# Reading a nanobody interface on a DUF479 protein

The target was a DUF479 domain-containing protein from Bacteroidota, and the binder was a 124-residue nanobody, numbered sequentially rather than by an antibody scheme.

Target sequence: MNYLAHAYLSGKDEGILIGNFIADAVKGKGMNDYSDGIRRGSILHRFIDEYTDNHPLHRASRAKLHKRYGHYSGVLIDIYYDHFLAKNWLTYSDVPLVEFTNWLYLNLENNTSILPERINYMLKYMIPQNWLLNYAHLEGIGRVLKGMASRAKFESHMEHGVEELELYYDEFEKEFSDFFPQLEDFVKQKLPAIS

Starting nanobody: QVQLVESGGGLVQAGGSLRLSCAASGRTFDLPSTGWFRQAPGKEREFVAAIIWNQSSTYYADSVKGRFTISRDNAKNTVYLQMNSLKPEDTAVYYCAAQPMFMRVSLPEHYDYWGQGTQVTVSS

Folding the sequences together gives this model.
């Protein structure tokens, strides 16, 4: 899953939220420099990604992209699933998406002194441009994919990823809608254990 | 572990008022939402009201809108349900509940923490 889903699945606990949000930017033993709450958030991040990557529906989604995008297929599907979460937000939450994203950005801004430099750099663009709200729109997804393609270590073709999203749109939305409630139930079972 | 304890139930005449309290205690991470549900004998548990962590985000079942008000006292970690203009059909066991994520508030299956309930009886 991508930033929006990870933030949603973290609940209201600040430590879990921050740790889950920054987990990919902190490598190896670097997480040991953080509080217990933030470390627990990084554990939740790993549980979400492991569950997602091993789920049959996420595999079915990735298989549609493998020929063109290879090892970037997983990244694309994670972005597509965050698109469907944002687009269908009121199916999953009664808090308006704009209020949720503003609350998330406030929590991140209040923690800039402890966030990795890479995360603080990203937030300079994410927050003013409200990337996570714009995940609900294909144009917003297209901008995110262009940015990711420009930073990819290898040629990824991800700047074209909106084409595949549109081509398989109904199939990806069905796969997401069947998958995401199962992920929600899995996370609800894990939250007490990591608290 | 979160514990929820309801109080303030009792017997009241139709047209009267009661205030229910839900006190949260125990080892915690912050919980996004607290809700009230009720169950009359022989009926399914139904949604009454919910409040999300900011006090301006409140939700009500149509049957209680304009009569019931949910509020939160953050200092006491307590949620209140002010019930006005009570009717005999409001008679039920009232349950406080809390959910771990910012989920839809009207569905009982989205709540993982539940109190034991408090009886409200409205006589005609």
């Amino acid at each position: 899953m991508n930033y929006l889903a990870h933030a949603y699945l973290s609940g209201k606990d600040e430590g879990i939220l921050i740790g889950n949000f920054i987990a990919d930017a902190v490598k190896g033993k670097g997480m040991n420099d953080y509080s217990d709450g933030i470390r627990r958030g990084s554990i939740l991040h790993r549980f979400i990604d492991e569950y997602t990557d091993n789920h049959p529906l996420h595999r079915a989604s990735r298989a549609k992209l493998h020929k063109r995008y290879g090892h970037y297929s997983g990244v694309l599907i994670d972005i597509y699933y965050d698109h469907f979460l944002a687009k269908n937000w009121l199916t999953y939450s009664d808090v308006p998406l704009v209020e949720f994203t503003n609350w998330l950005y406030l929590n991140l801004e209040n923690n800039t002194s402890i966030l990795p430099e890479r995360i603080n750099y990203m937030l300079k663009y994410m927050i003013p441009q409200n990337w996570l709200l714009n995940y609900a729109h294909l144009e917003g997804i297209g901008r995110v994919l262009k940015g990711m393609a420009s930073r990819a270590k290898f040629e990824s073709h991800m700047e074209h990823g909106v084409e595949e999203l549109e081509l398989y749109y109904d199939e990806f939305e069905k796969e997401f809608s069947d998958f995401f409630p199962q992920l929600e139930d899995f996370v609800k079972q894990k939250l007490p254990a990591i608290s | 572990q979160v514990q929820l304890v309801e109080s303030g139930g009792g017997l009241v005449q139709a047209g009267g008022s009661l205030r229910l309290s839900c006190a949260a205690s125990g080892r915690t991470f912050d919980l996004p939402s607290t809700g009230w549900f009720r169950q009359a004998p022989g009926k399914e548990r139904e949604f009454v009201a919910a409040i999300i962590w900011n006090q301006s985000s409140t939700y009500y079942a149509d049957s209680v809108k304009g009569r019931f008000t949910i509020s939160r006292d953050n200092a006491k970690n307590t949620v209140y349900l002010q019930m006005n203009s009570l009717k005999p059909e409001d008679t039920a066991v009232y349950y406080c509940a809390a959910q771990p994520m910012f989920m839809r508030v009207s569905l009982p299956e989205h709540y993982d923490y539940w109190g034991q309930g408090t009886q409200v009886t409205v006589s005609s």

The nanobody began with CDR1 against target K12, CDR2 against target D94 and V95, and CDR3 stretching from that loop to K188 on a target helix. All structures and changes in binding here were computed, not measured. Each mutant was built on, and compared with, the current lead, the best design up to that point. Swaps always refer to nanobody residues.

## 1. D30Y, L31A and I52P

D30 formed a salt bridge with target K12, L31 grazed the same lysine, and I52 lay against target V95. The mutant showed greatly reduced predicted binding and had no reliable pose. Losing the charge pair may have hurt, as may putting a proline into CDR2.

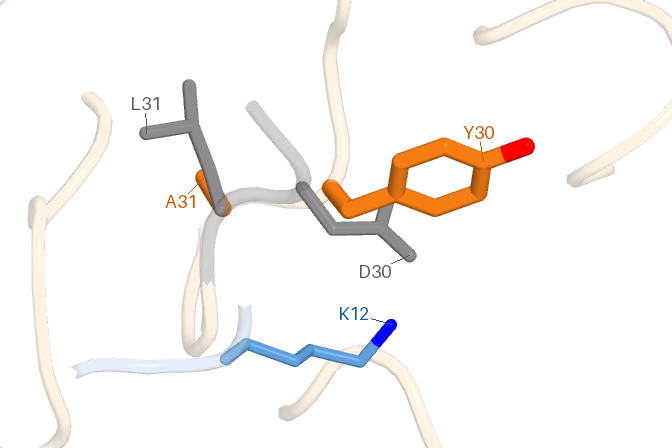
D30Y and L31A near target K12, overlaid on the earlier pose, with old side chains gray, new ones orange and target residues blue. Here and below, any dashes link polar atoms that lie close in one sampled model; the description keeps to bonds found in a majority of the models.

## 2. P100T and M103V

In CDR3, P100 and M103 both rested on target K188. Predicted binding after these swaps was much weaker, and the nanobody could not be placed with confidence. Threonine and valine branch close to the backbone, which might have disturbed the loop.

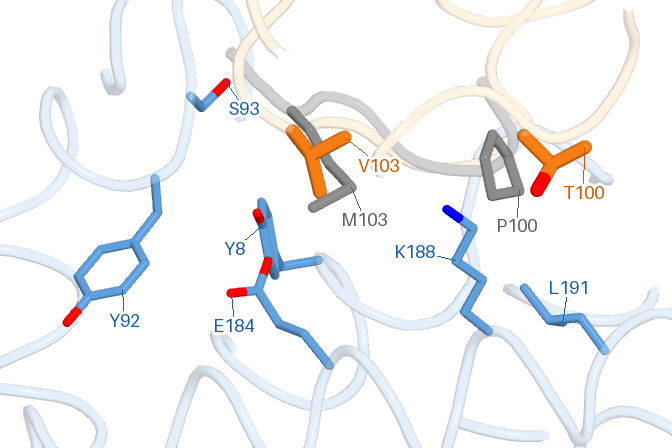
M103V and P100T with target Y92, E184, K188 and L191.

## 3. F29S, P100T and H110N

F29 touched target S195, P100 leaned on target K188, and H110 only brushed that lysine. With these swaps in place, modelled binding fell sharply, leaving the pose uncertain. P100T had now appeared in two such mutants, making it a suspect, though it was never tested alone.

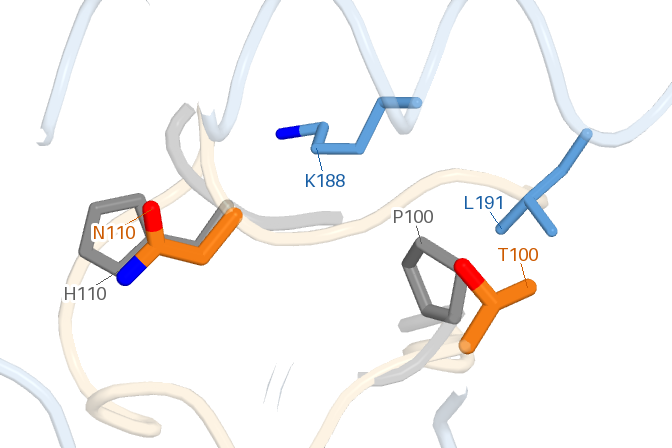
P100T and H110N beside target K188 and L191.

## 4. F102T and E109R

F102 nestled among target K12, V95, F100 and W103, while E109 lay just within reach of target K188. Binding-wise, the mutant was predicted to be severely impaired, with no convincing pose. A small polar threonine probably could not fill the ring's largely hydrophobic pocket, and arginine may have repelled K188.

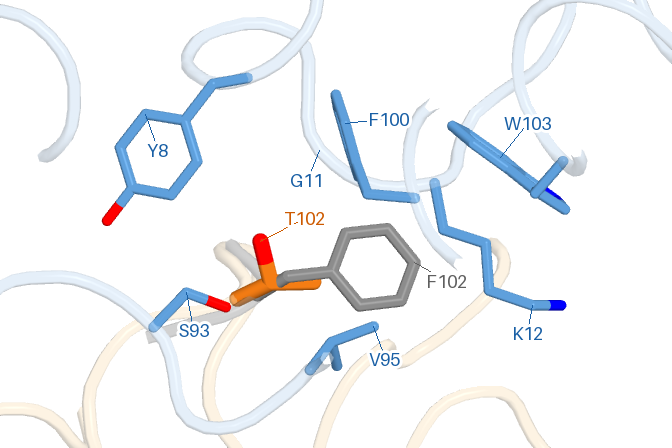
F102T overlaid on the earlier pose, among target K12, V95, F100 and W103.

## 5. R27Y, D30G and D112E

R27 skimmed target S195, while D30 and D112 made salt bridges with target K12 and K188, respectively. The mutant showed far lower computed binding. With no dependable pose, there were no contacts to explain why, and the starting design remained the current lead.

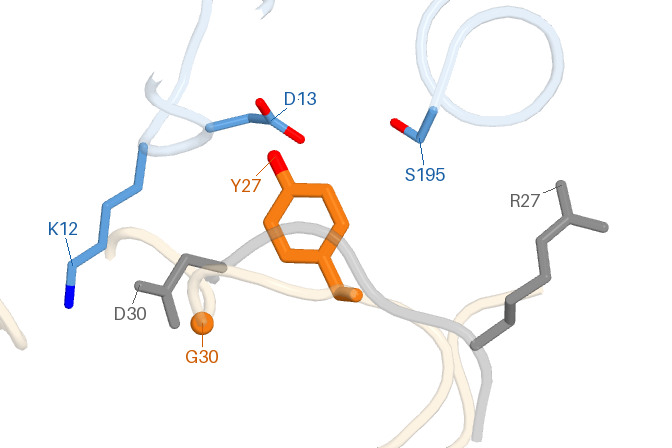
D30G and R27Y with target K12, D13 and S195.

## 6. F29S, M101F and R104K

F29 met target S195, and M101 lay on target L9 and K188. R104 ran along target T91 to D94, pairing with the aspartate's charge. Predicted binding after these swaps was stronger, and the mutant became the current lead.

F101 covered target G11, V187, K188 and L191, suggesting that a ring suited this partly nonpolar surface. K104 kept the D94 salt bridge and added a hydrogen bond to the backbone of target L90. S29 made no lasting contact. Elsewhere, P100 gained a backbone hydrogen bond with target K12, while D30 and D112 lost their salt bridges. No single swap could take the credit.

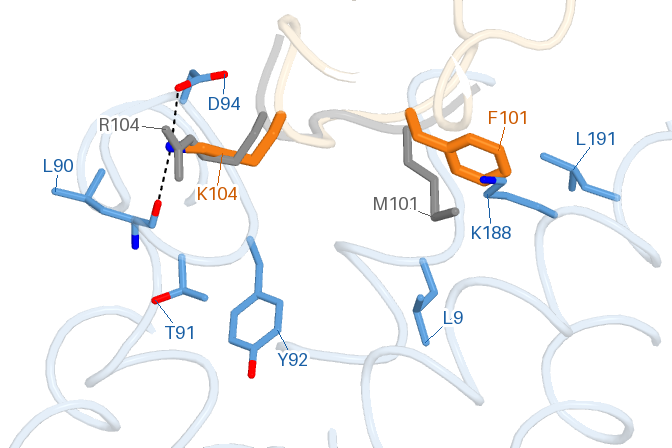
R104K and M101F with target L90, Y92, D94, K188 and L191.

## 7. D30S, N54D and P100S

D30 now only grazed target K12, N54 lightly touched target E99, and P100 made its backbone bond with K12. With these swaps in place, predicted binding fell, and the mutant was set aside.

S30 met target D13 and D54 formed a salt bridge with K12, but S100 lacked the backbone bond and M103 lost contact with target E184. The new charge pair apparently did not make up for the other changes.

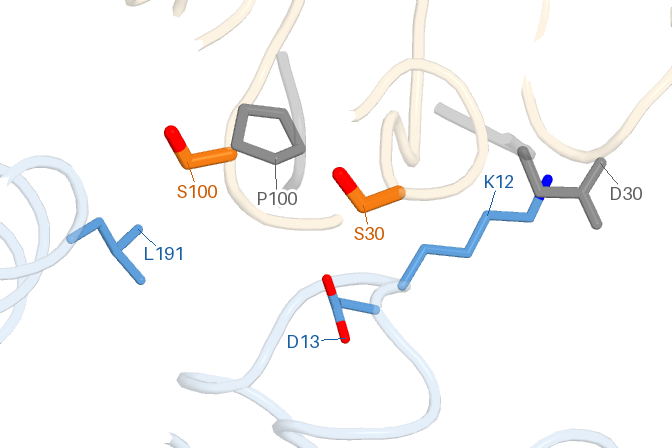
P100S and D30S near target K12, D13 and L191.

## 8. N54Q, F102I and E109Q

N54 sat at the edge of target E99, and E109 hydrogen-bonded through its backbone to target K188. F102 filled its pocket, whose lining now included target Y8 and G11. Binding-wise, the mutant was badly impaired in the prediction and had no trustworthy pose. Isoleucine is hydrophobic, but it may have been a poor substitute for a broad, flat ring.

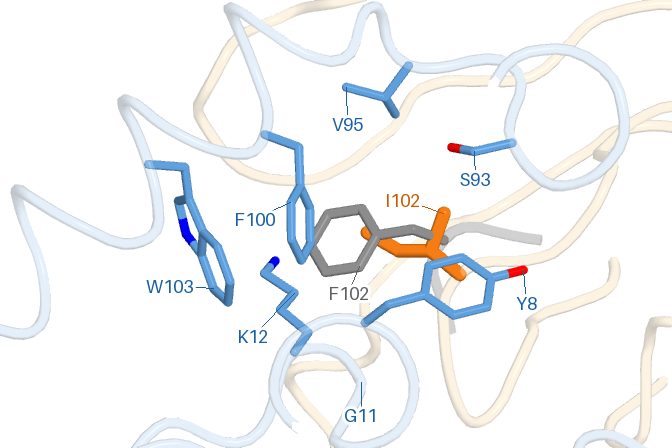
F102I among target Y8, K12, V95, F100 and W103.

## 9. D30N and H110N

D30 and H110 made only glancing contact with target K12 and K188, respectively. The mutant showed improved predicted binding and took over as the current lead.

N30 hydrogen-bonded to target D13, and N110 to K188. A neutral amide can donate a hydrogen bond to an aspartate or accept one from a lysine, so both swaps plausibly helped. D30N also removed a negative charge near the acidic D13.

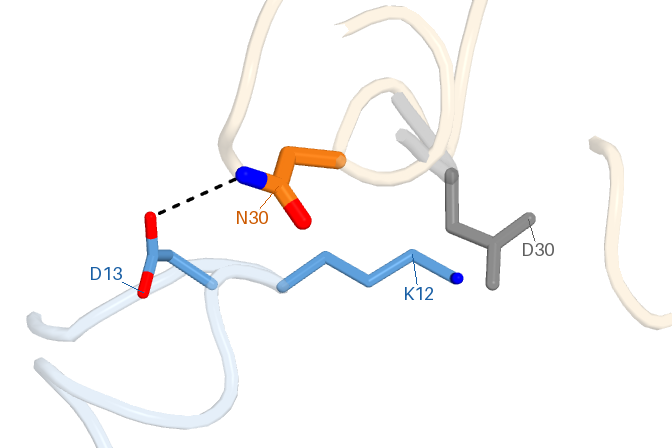
D30N beside target K12 and D13.

## 10. P32A and F101Y

P32 rested against target K12, and F101 against target L9, V187, K188 and L191. Modelled binding after these swaps was stronger, so both were carried forward.

A32 still touched K12, and Y101 kept K188 and L191 but lost L9 and V187. The contacts thinned and did not explain the gain.

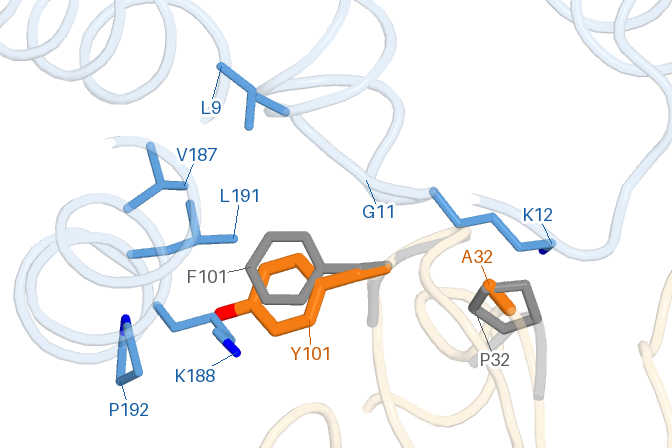
F101Y and P32A with target L9, K12, V187, K188 and L191.

## 11. N30F, F102D and D112H

N30 hydrogen-bonded to target D13, F102 occupied the pocket by target F100 and W103, and D112 skimmed target P192. With these swaps in place, predicted binding fell steeply and no pose was reliable. Burying a carboxylate among aromatic rings would be costly, and a phenylalanine side chain could not make the bond to D13.

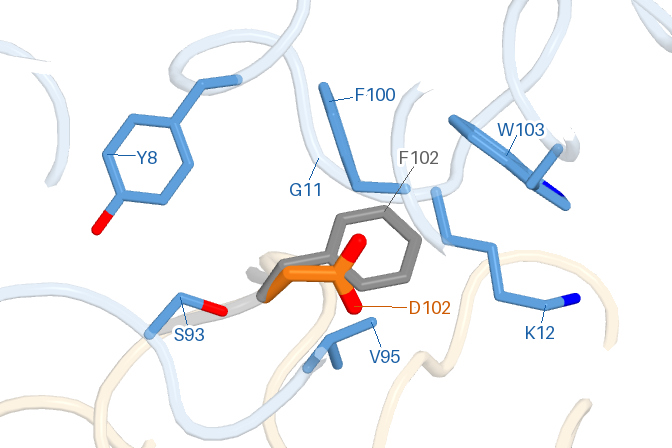
F102D overlaid on the earlier pose, among target Y8, K12, F100 and W103.

## 12. Y101R and F102I

Y101 lay on target K188 and L191, and F102 touched target Y8, G11, K12, F100 and W103. Binding-wise, the mutant was predicted to be heavily impaired.

R101 kept both helix contacts, but brought a positive charge beside K188. I102 reached target W89 and V95 while losing G11, K12 and W103. It seemed to fill the pocket differently from the ring, although either swap could have caused the drop.

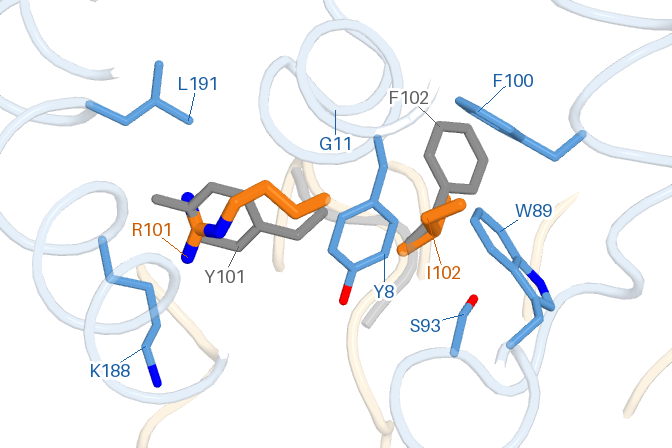
F102I and Y101R with target Y8, W89, F100, K188 and L191.

## 13. Y101A and F102W

Y101 again began on target K188 and L191, with F102 in the aromatic pocket. The mutant showed reduced predicted binding and was not kept.

W102 preserved the pocket contacts, added target V95 and hydrogen-bonded to the backbone of target G11. A101, however, lost the helix contacts, and N110 lost its bond to K188. The shrunken side chain at 101 was the likelier cause, but tryptophan was never tried alone.

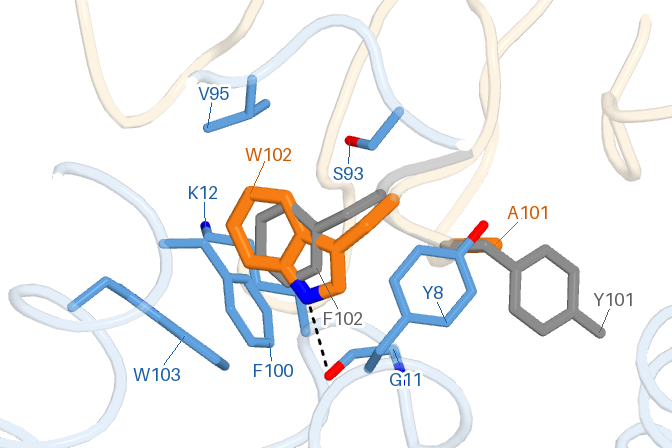
F102W and Y101A with target Y8, G11, V95, F100 and W103.

## 14. P100S

P100 was joined to target K12 by a hydrogen bond between their backbones. Predicted binding after this single swap was stronger, making the mutant the current lead.

S100 kept that bond, and V105 gained packing against target D94. Serine may have let CDR3 settle a little differently, though the contacts offered little explanation. The same swap had been part of the weaker mutant 7, so its companions or the earlier background probably mattered there.

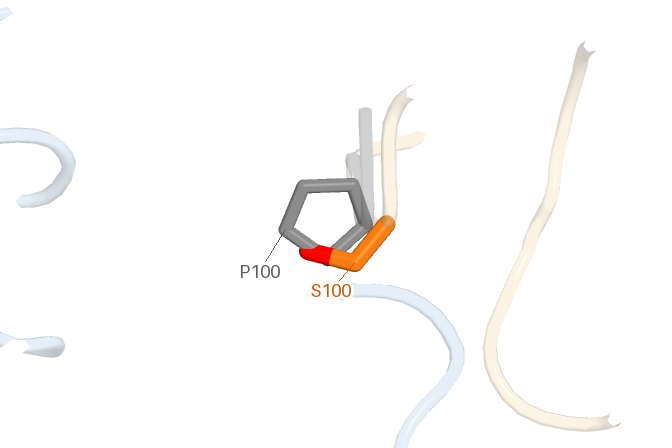
P100S, with no target residue near enough to be drawn.

## 15. S29R, Y59L and Y101I

S29 hydrogen-bonded through its backbone to target K12, Y59 bonded to the backbone of target D94, and Y101 covered target K188 and L191. With these swaps in place, computed binding fell a long way, and the pose was uncertain. Leucine could not replace the hydrogen bond of Y59, isoleucine lacked the flat face of Y101, and arginine added positive charge near K12. Any of these might have contributed.

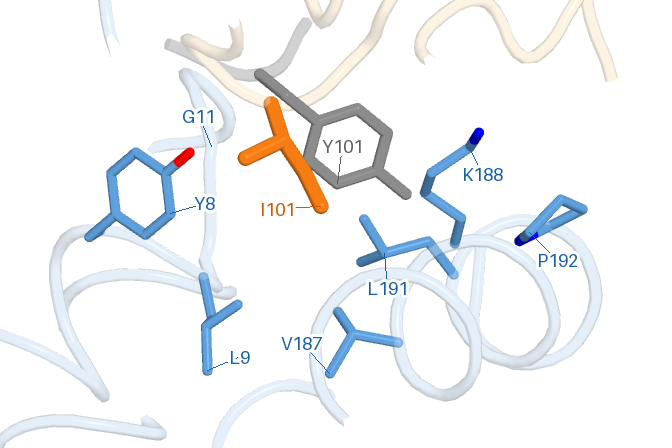
Y101I with target L9, V187, K188 and L191.

## 16. R27N and Y59R

R27 formed a salt bridge with target D13, and Y59 lay against target D94, bonded to its backbone. Binding-wise, the mutant was predicted to be about unchanged, so the current lead stayed.

R59 kept the backbone bond and added a salt bridge with D94. N27 had no stable contact, and N54 lost a hydrogen bond to target E99. Gains and losses may have cancelled.

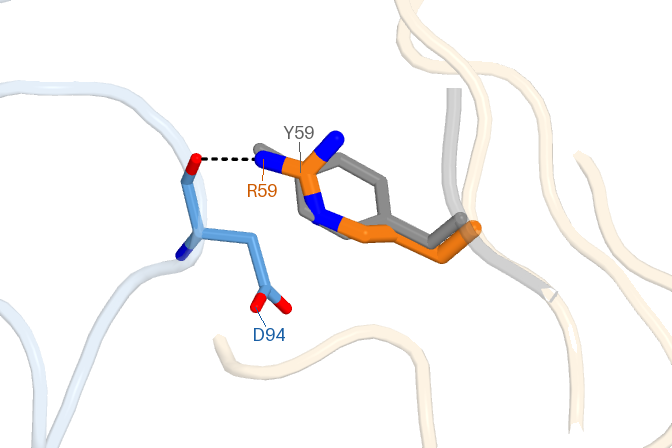
Y59R beside target D94.

## What this target wants

The best design was mutant 14, which differed from the start by F29S, D30N, P32A, P100S, M101Y, R104K and H110N. It had a confidently modelled interface and was predicted to bind far better than the starting nanobody.

Final nanobody: QVQLVESGGGLVQAGGSLRLSCAASGRTSNLASTGWFRQAPGKEREFVAAIIWNQSSTYYADSVKGRFTISRDNAKNTVYLQMNSLKPEDTAVYYCAAQSYFMKVSLPENYDYWGQGTQVTVSS

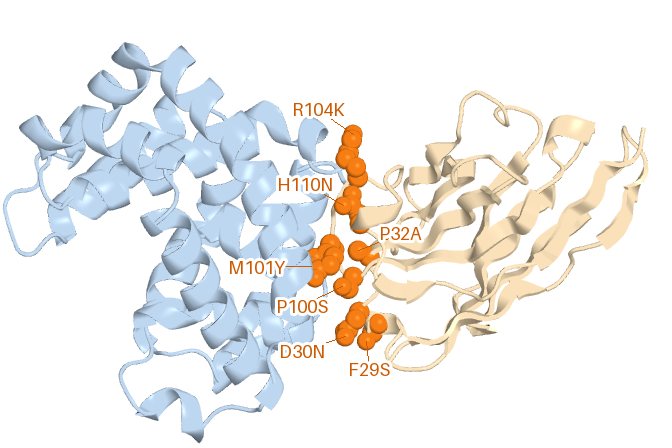
The final complex, with the target pale blue, the nanobody pale orange and side chains that differ from the start as orange spheres.

The predictions favored an interface carried by CDR3. That meant phenylalanine at 102 in the pocket of target Y8, F100 and W103, an aromatic ring at 101 over target K188 and L191, and a long, positive side chain at 104 reaching target D94. Serine at 100 was the only gain traced to a single swap.

Around this core, the predictions favored hydrogen-bonding side chains: asparagine at 30 for target D13, asparagine at 110 for target K188, and tyrosine or arginine at 59 for the backbone of target D94. They leaned against nonaromatic residues at 101 or 102, threonine at 100 and bulky rings at 30, although each of those was seen only alongside other swaps.